The target is a DUF1876 domain-containing protein from Mycobacterium.

Target sequence: MTTIPDNIAPVHAPPDAIEVHDWVPRGEGLAVRVFDGTVREAAGFTIQVGGVQHENGTCRRWVGIEAAGRTVGATMEPESIRQLSAALSAAADEIEARR

Starting minibinder: GVKLENRGLSLSETKSGKHRVLDKDDNALKANPVKLPKIPDEYSVYKAYELVDGKLLAEYAVFRKSDTNNGLVVTSDKELSDEELEAYVNELIQ

Predicted complex (target, then binder):
């Protein structure tokens, strides 16, 4: 008789989730669900926090950016987000230096 | 160009009607349903965009309604008309 794994404890939605998707099975791996976080609007872009939650509770988060209803880049994790932010700030500084 | 592939995509859904398409690495793309009257009724199609090597590609995920964890894909570097998409989808599901 196999040792029965722990019964599935409820996996609480991530605290930053505005909405969670249905669980998606992953065969031999942990099931996963998408969650949608906050949305910000800036300069004609929509900036959405999102992620996946595995059935063991662990999460991976990203940001997606859209303009005119279309994705304008790959989803980004925090390091990439900060690199983009720094590049945009530097470009703005360059322009302002010429005023 | 257009690519037709079996990529084992999964459909992620909410009760409110939001959709994402998951790849095998659990990357999720926002996806919107596309109505295609000339494809068999047991299939559904979702449109997403993905950036690959600096190129923005349209990705059309195709699922059998009974098996939303084995999605096929039509990938295009240009927007496809509904007629073009129907032709590729019908080719893909053969």

Every structure and binding outcome here is a computed prediction, with no measurement behind it.

## Round 1: Y49F

Binder Tyr49 rests against target Arg70. The Y49F substitution is predicted to spare affinity, and the starting design stays the running best. Phenylalanine keeps the contact, so the hydroxyl appears dispensable.

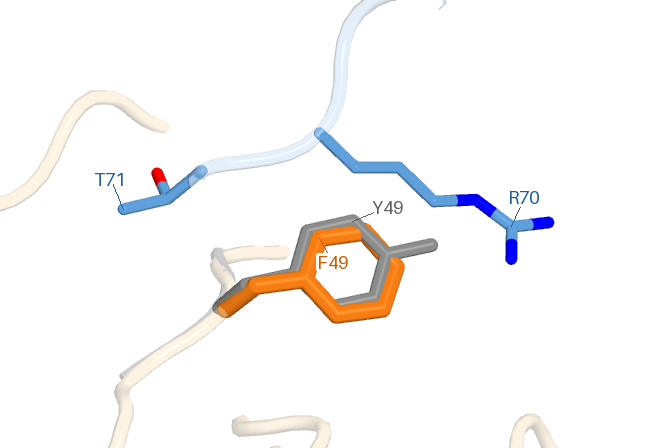
Y49F near target Arg70 and Thr71, with the old side chain gray, the new one orange and target residues blue. The close-ups each come from a single predicted structure, whose polar contacts are dashed; only those that persist from model to model count as bonds in the text.

## Round 2: R20Y

Binder Arg20, on strand 3, lies against target His21 and Val34, salt-bridges to Asp36 and hydrogen-bonds to Gln48. The computed verdict on R20Y is unchanged binding, so it is not kept. Tyrosine retains the packing and hydrogen-bonds to Asp36, while binder Lys18 picks up the salt bridge, perhaps offsetting the lost charge.

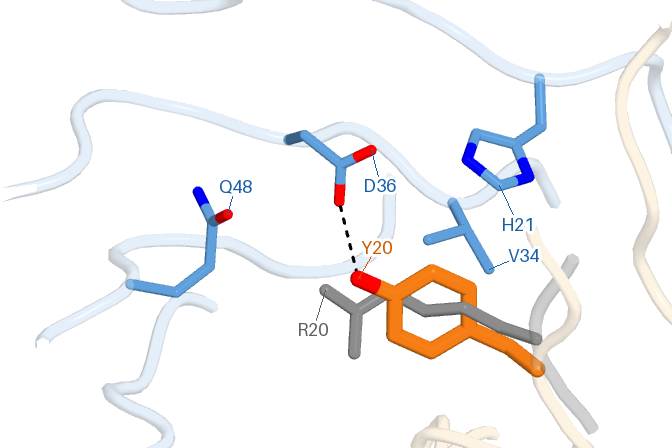
R20Y with target His21, Val34, Asp36 and Gln48.

## Round 3: T14R

Binder Thr14, on strand 2, hydrogen-bonds to target Glu19 and touches His21. The predicted affinity of T14R comes out far behind the running best. No reliable complex emerges. Arginine might complement Glu19 in charge, but is probably too large here.

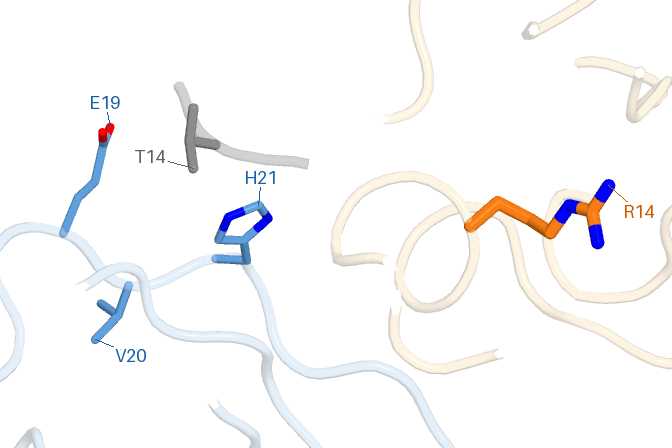
T14R laid onto the earlier pose, near target Glu19 and His21.

## Round 4: S10D/N27L/A28W

Binder Ser10 and Asn27 hydrogen-bond to target Arg26 and Arg60, respectively, and Ala28 sits against target Trp62. Grafting S10D/N27L/A28W onto the running best greatly loosens its predicted grip. The binding mode becomes uncertain. Leucine's side chain cannot hydrogen-bond and tryptophan may crowd Trp62, but the effects cannot be separated.

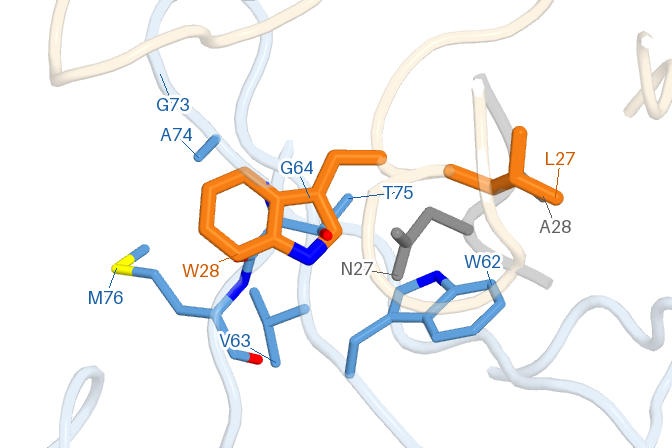
A28W and N27L laid onto the earlier pose, near target Trp62, Gly64 and Thr75.

## Round 5: T14H/S16E/N27E

Binder Thr14 and Ser16 both hydrogen-bond to target Glu19, and Asn27 to target Arg60. In the model, T14H/S16E/N27E seems to strongly disfavor complex formation. The binder finds no dependable placement. Bulk at position 14 and a negative charge facing Glu19 are both plausible causes.

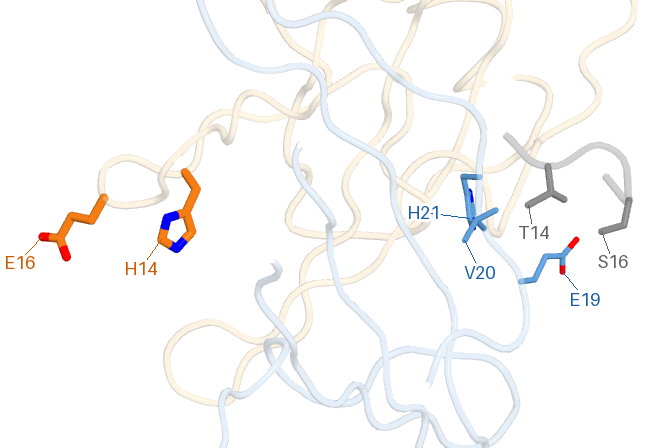
T14H and S16E laid onto the earlier pose, near target Glu19 and His21.

## Round 6: L11W/K15Y/L51V

Binder Leu11 grazes target Val24, Lys15 has no lasting contact, and Leu51 lies on target Gly73. The L11W/K15Y/L51V substitutions severely compromise predicted affinity. No trustworthy pose results, and the sparse original contacts do not explain why.

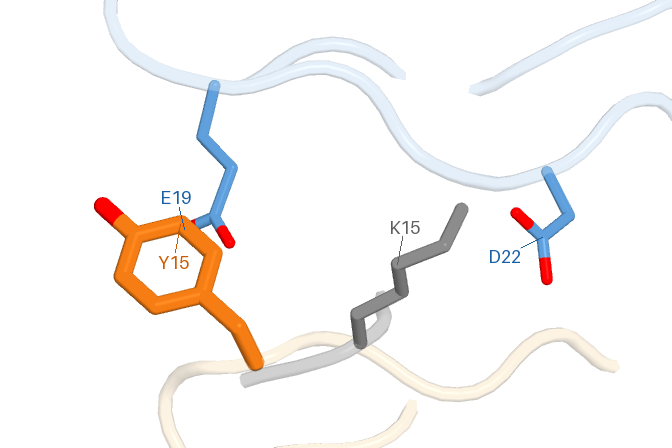
K15Y laid onto the earlier pose, near target Glu19 and Asp22.

## Round 7: T14S

T14S removes a methyl group from binder Thr14, beside target Glu19 and His21. The predicted verdict is improved binding, and this becomes the running best. Serine preserves the hydrogen bond and packing. Binder Ser12 now reaches target Val34 and the Ser16 backbone bonds to Glu19, although Arg20 leaves His21. A smaller side chain may let the strand settle closer.

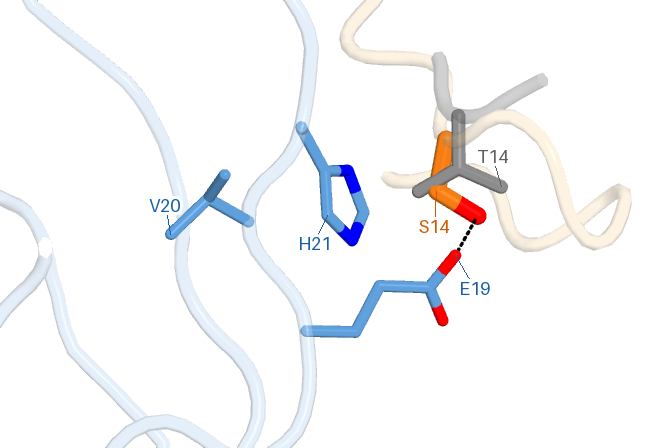
T14S with target Glu19, Val20 and His21.

## Round 8: K24L/D26L/Y49I

Binder Lys24 brushes target Arg26, and Tyr49 rests on target Arg70. Binder Asp26 salt-bridges to target Arg26, touches Val32, and hydrogen-bonds to His54 and, through a backbone contact, Arg60. The computed affinity of K24L/D26L/Y49I falls far behind the running best. The complex cannot be modelled convincingly. Losing the aspartate's polar network is a likely contributor, though it is not tested alone.

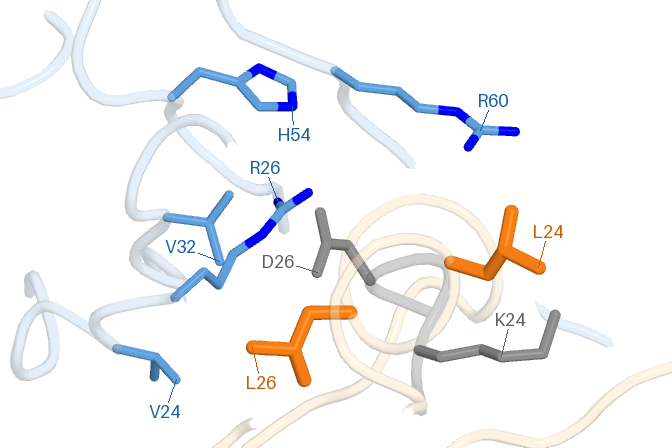
D26L and K24L laid onto the earlier pose, near target Arg26, Val32, His54 and Arg60.

## Round 9: R20Y/L29Q/N70A

Binder Arg20 now lies against target Val34, while Leu29 and Asn70 make no persistent contact. Grafting R20Y/L29Q/N70A onto the running best improves its predicted grip, and all three are carried forward with T14S.

Tyr20 packs against target His21, Val34 and Trp62 and hydrogen-bonds to Asp36. Gln29, on strand 4, touches target Ala74 and hydrogen-bonds to the side chain and backbone of Thr75, which leucine's side chain cannot do. Ala70 stays off the interface. Since R20Y alone was neutral, glutamine is an attractive explanation, but the background has also changed and nothing isolates it.

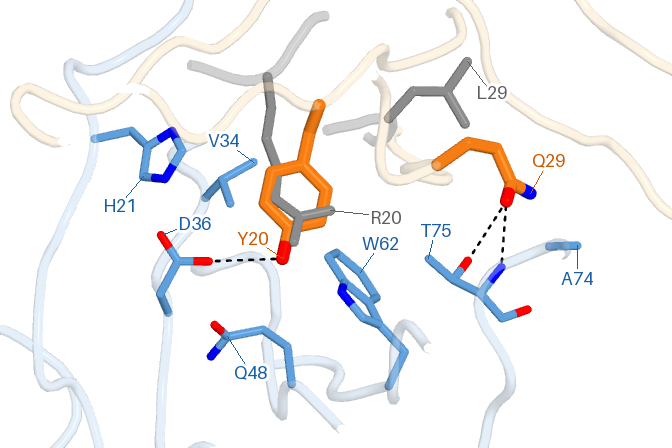
R20Y and L29Q with target His21, Val34, Asp36, Trp62, Ala74 and Thr75.

## Round 10: Y20I

Binder Tyr20 spans target His21, Val34, Asp36 and Trp62. Relative to the running best, Y20I is predicted to strongly disfavor complex formation. Isoleucine keeps only Val34, and binder Lys18 loses target Glu19 and Asp36. The site seems to need reach and a polar tip, which both arginine and tyrosine offer.

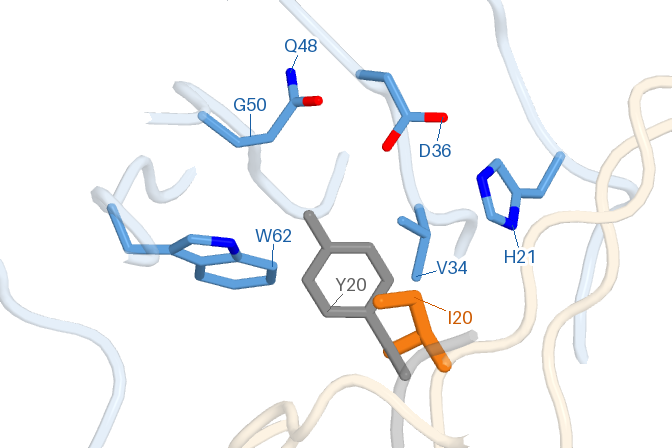
Y20I with target His21, Val34, Asp36 and Trp62.

## Round 11: S10E/L11Y/K30E

Binder Ser10 hydrogen-bonds to target Arg26, Leu11 skims target Val24, and Lys30 touches target Gln48 and salt-bridges to Glu66. The S10E/L11Y/K30E substitutions compromise predicted affinity and are dropped. Glu10 trades the hydrogen bond for contact with Val24, Tyr11 has no stable partner, and Glu30 faces the like-charged Glu66. Repulsion probably contributes, even though binder Lys18 switches from target Glu19 to Glu66.

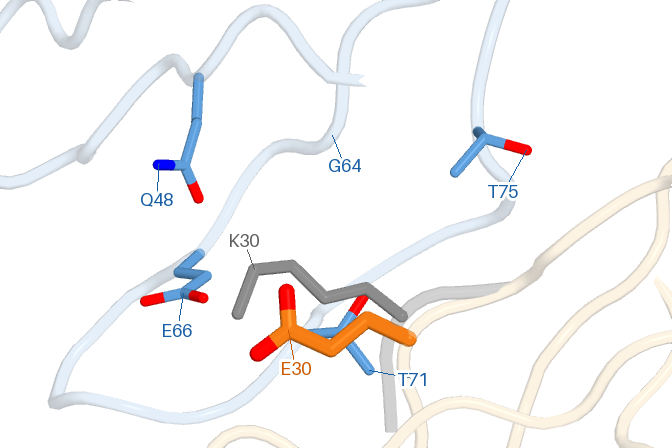
K30E with target Gln48, Glu66 and Thr71.

## Round 12: Y49K/E50F/N69V

Binder Tyr49 now covers target Thr71, Val72 and Gly73. Binder Glu50 only grazes target Ala74, as Asn69 does Val24 and Pro25. The computed verdict on Y49K/E50F/N69V is sharply reduced binding. Lys49 gives up the loop packing and approaches the positive target Arg70, a plausible double penalty. Phe50 and Val69 find no lasting partners.

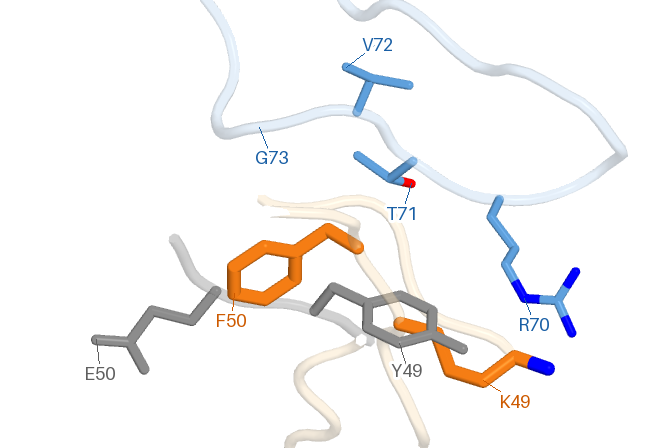
Y49K and E50F near target Arg70 to Gly73, with the old binder laid onto the new pose.

## Round 13: E13D/K15M/A31M

Binder Lys15 makes a backbone hydrogen bond with target Glu19, while Glu13 and Ala31 lightly touch target His21 and Thr71, respectively. The predicted affinity of E13D/K15M/A31M comes out far behind the running best. Asp13 remains marginal, Met15 loses the bond, and Met31 makes no steady contact. Binder Tyr20, Ala28 and Gln29 also lose contacts, suggesting a wider shift with no clear single cause.

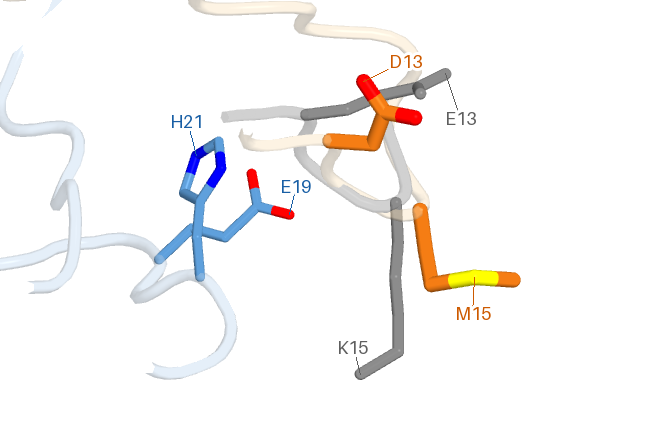
K15M and E13D with target Glu19 and His21.

## Round 14: L56V

Binder Leu56, on strand 6, sits against target Gly73. Grafting L56V onto the running best leaves its modelled grip about the same, so leucine stays. The shorter valine hardly reaches Gly73, but binder Asn32 gains a hydrogen bond to target Thr71. The leucine contact looks peripheral.

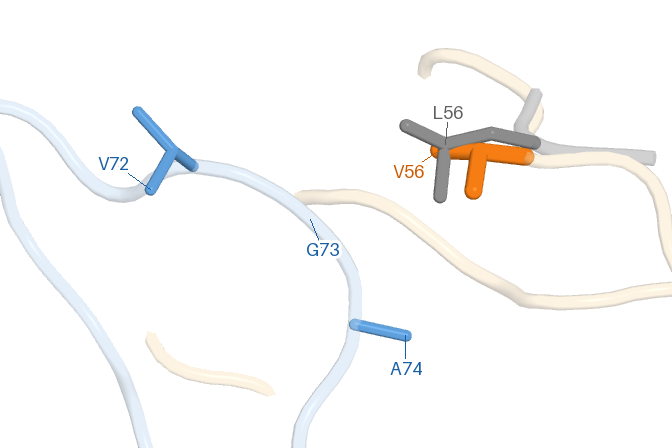
L56V with target Val72, Gly73 and Ala74.

## Round 15: E13K/Y49F/L51V

Binder Glu13 and Leu51 skim target His21 and Ala74, respectively, and Tyr49 lies along target Thr71 to Gly73. In the prediction, E13K/Y49F/L51V seems to leave complex formation unaffected, and it is not adopted. Lys13 and Val51 stay marginal, while Phe49 keeps the loop contacts and adds Ala74. Again the ring appears sufficient.

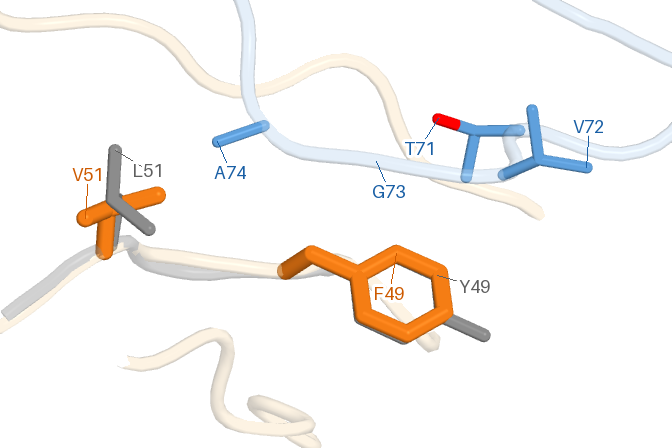
Y49F and L51V with target Thr71 to Ala74.

## Round 16: K24Y

Binder Lys24, in the loop between strands 3 and 4, makes only glancing contact with target Arg26. The K24Y substitution badly compromises predicted affinity. No credible bound arrangement remains. So faint a contact does not explain this, although the ring might disturb the turn leading to binder Asp26.

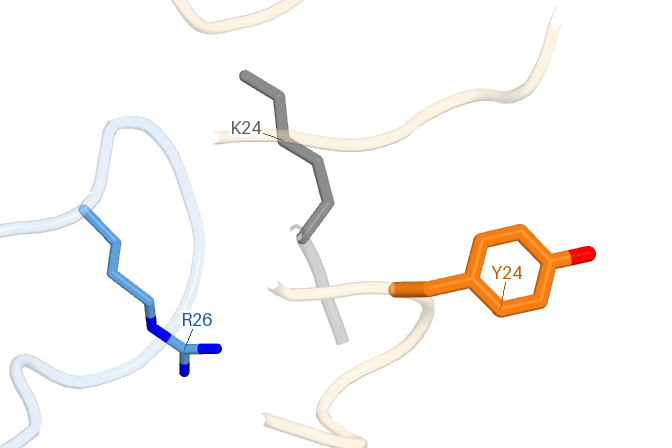
K24Y laid onto the earlier pose, near target Arg26.

## Final design and interface preferences

The best design overall comes from round 9 and carries T14S/R20Y/L29Q/N70A. It is predicted to bind far better than the start, with a confidently modelled interface.

Final sequence: GVKLENRGLSLSESKSGKHYVLDKDDNAQKANPVKLPKIPDEYSVYKAYELVDGKLLAEYAVFRKSDTNAGLVVTSDKELSDEELEAYVNELIQ

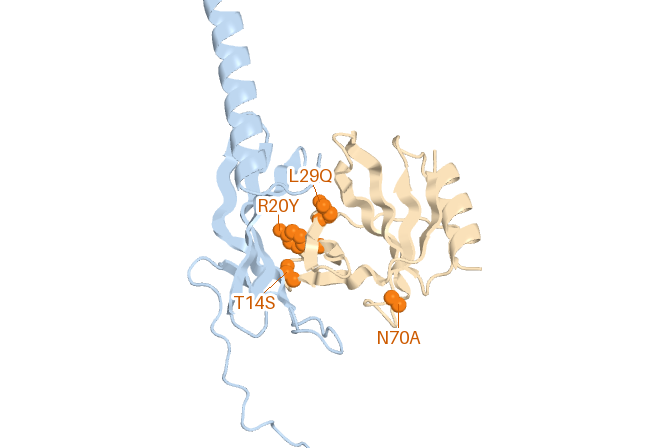
The final complex, with the target pale blue, the binder pale orange and side chains that differ from the start as orange spheres.

Around target Glu19 and His21, the predictions favor small hydroxyl-bearing binder residues at positions 12, 14 and 16, with serine preferred at 14 and Lys18 supplying a countercharge. Binder position 20 suits a long, polar-tipped side chain, such as tyrosine, that covers target Val34 and reaches Asp36. Position 49 suits an aromatic ring against the target's Thr71 to Gly73 loop.

On evidence from contacts and combined substitutions, the predictions also favor binder Ser10 and Asp26 at target Arg26, Asn27 at Arg60, a small Ala28 at Trp62, Gln29 at Thr75 and a positive Lys30 at Glu66.

They disfavor arginine at binder position 14, isoleucine at 20 and tyrosine at 24, and probably any like charge facing target Glu19, Glu66 or Arg70. Light contact does not make a position safe to change, as Lys24 shows.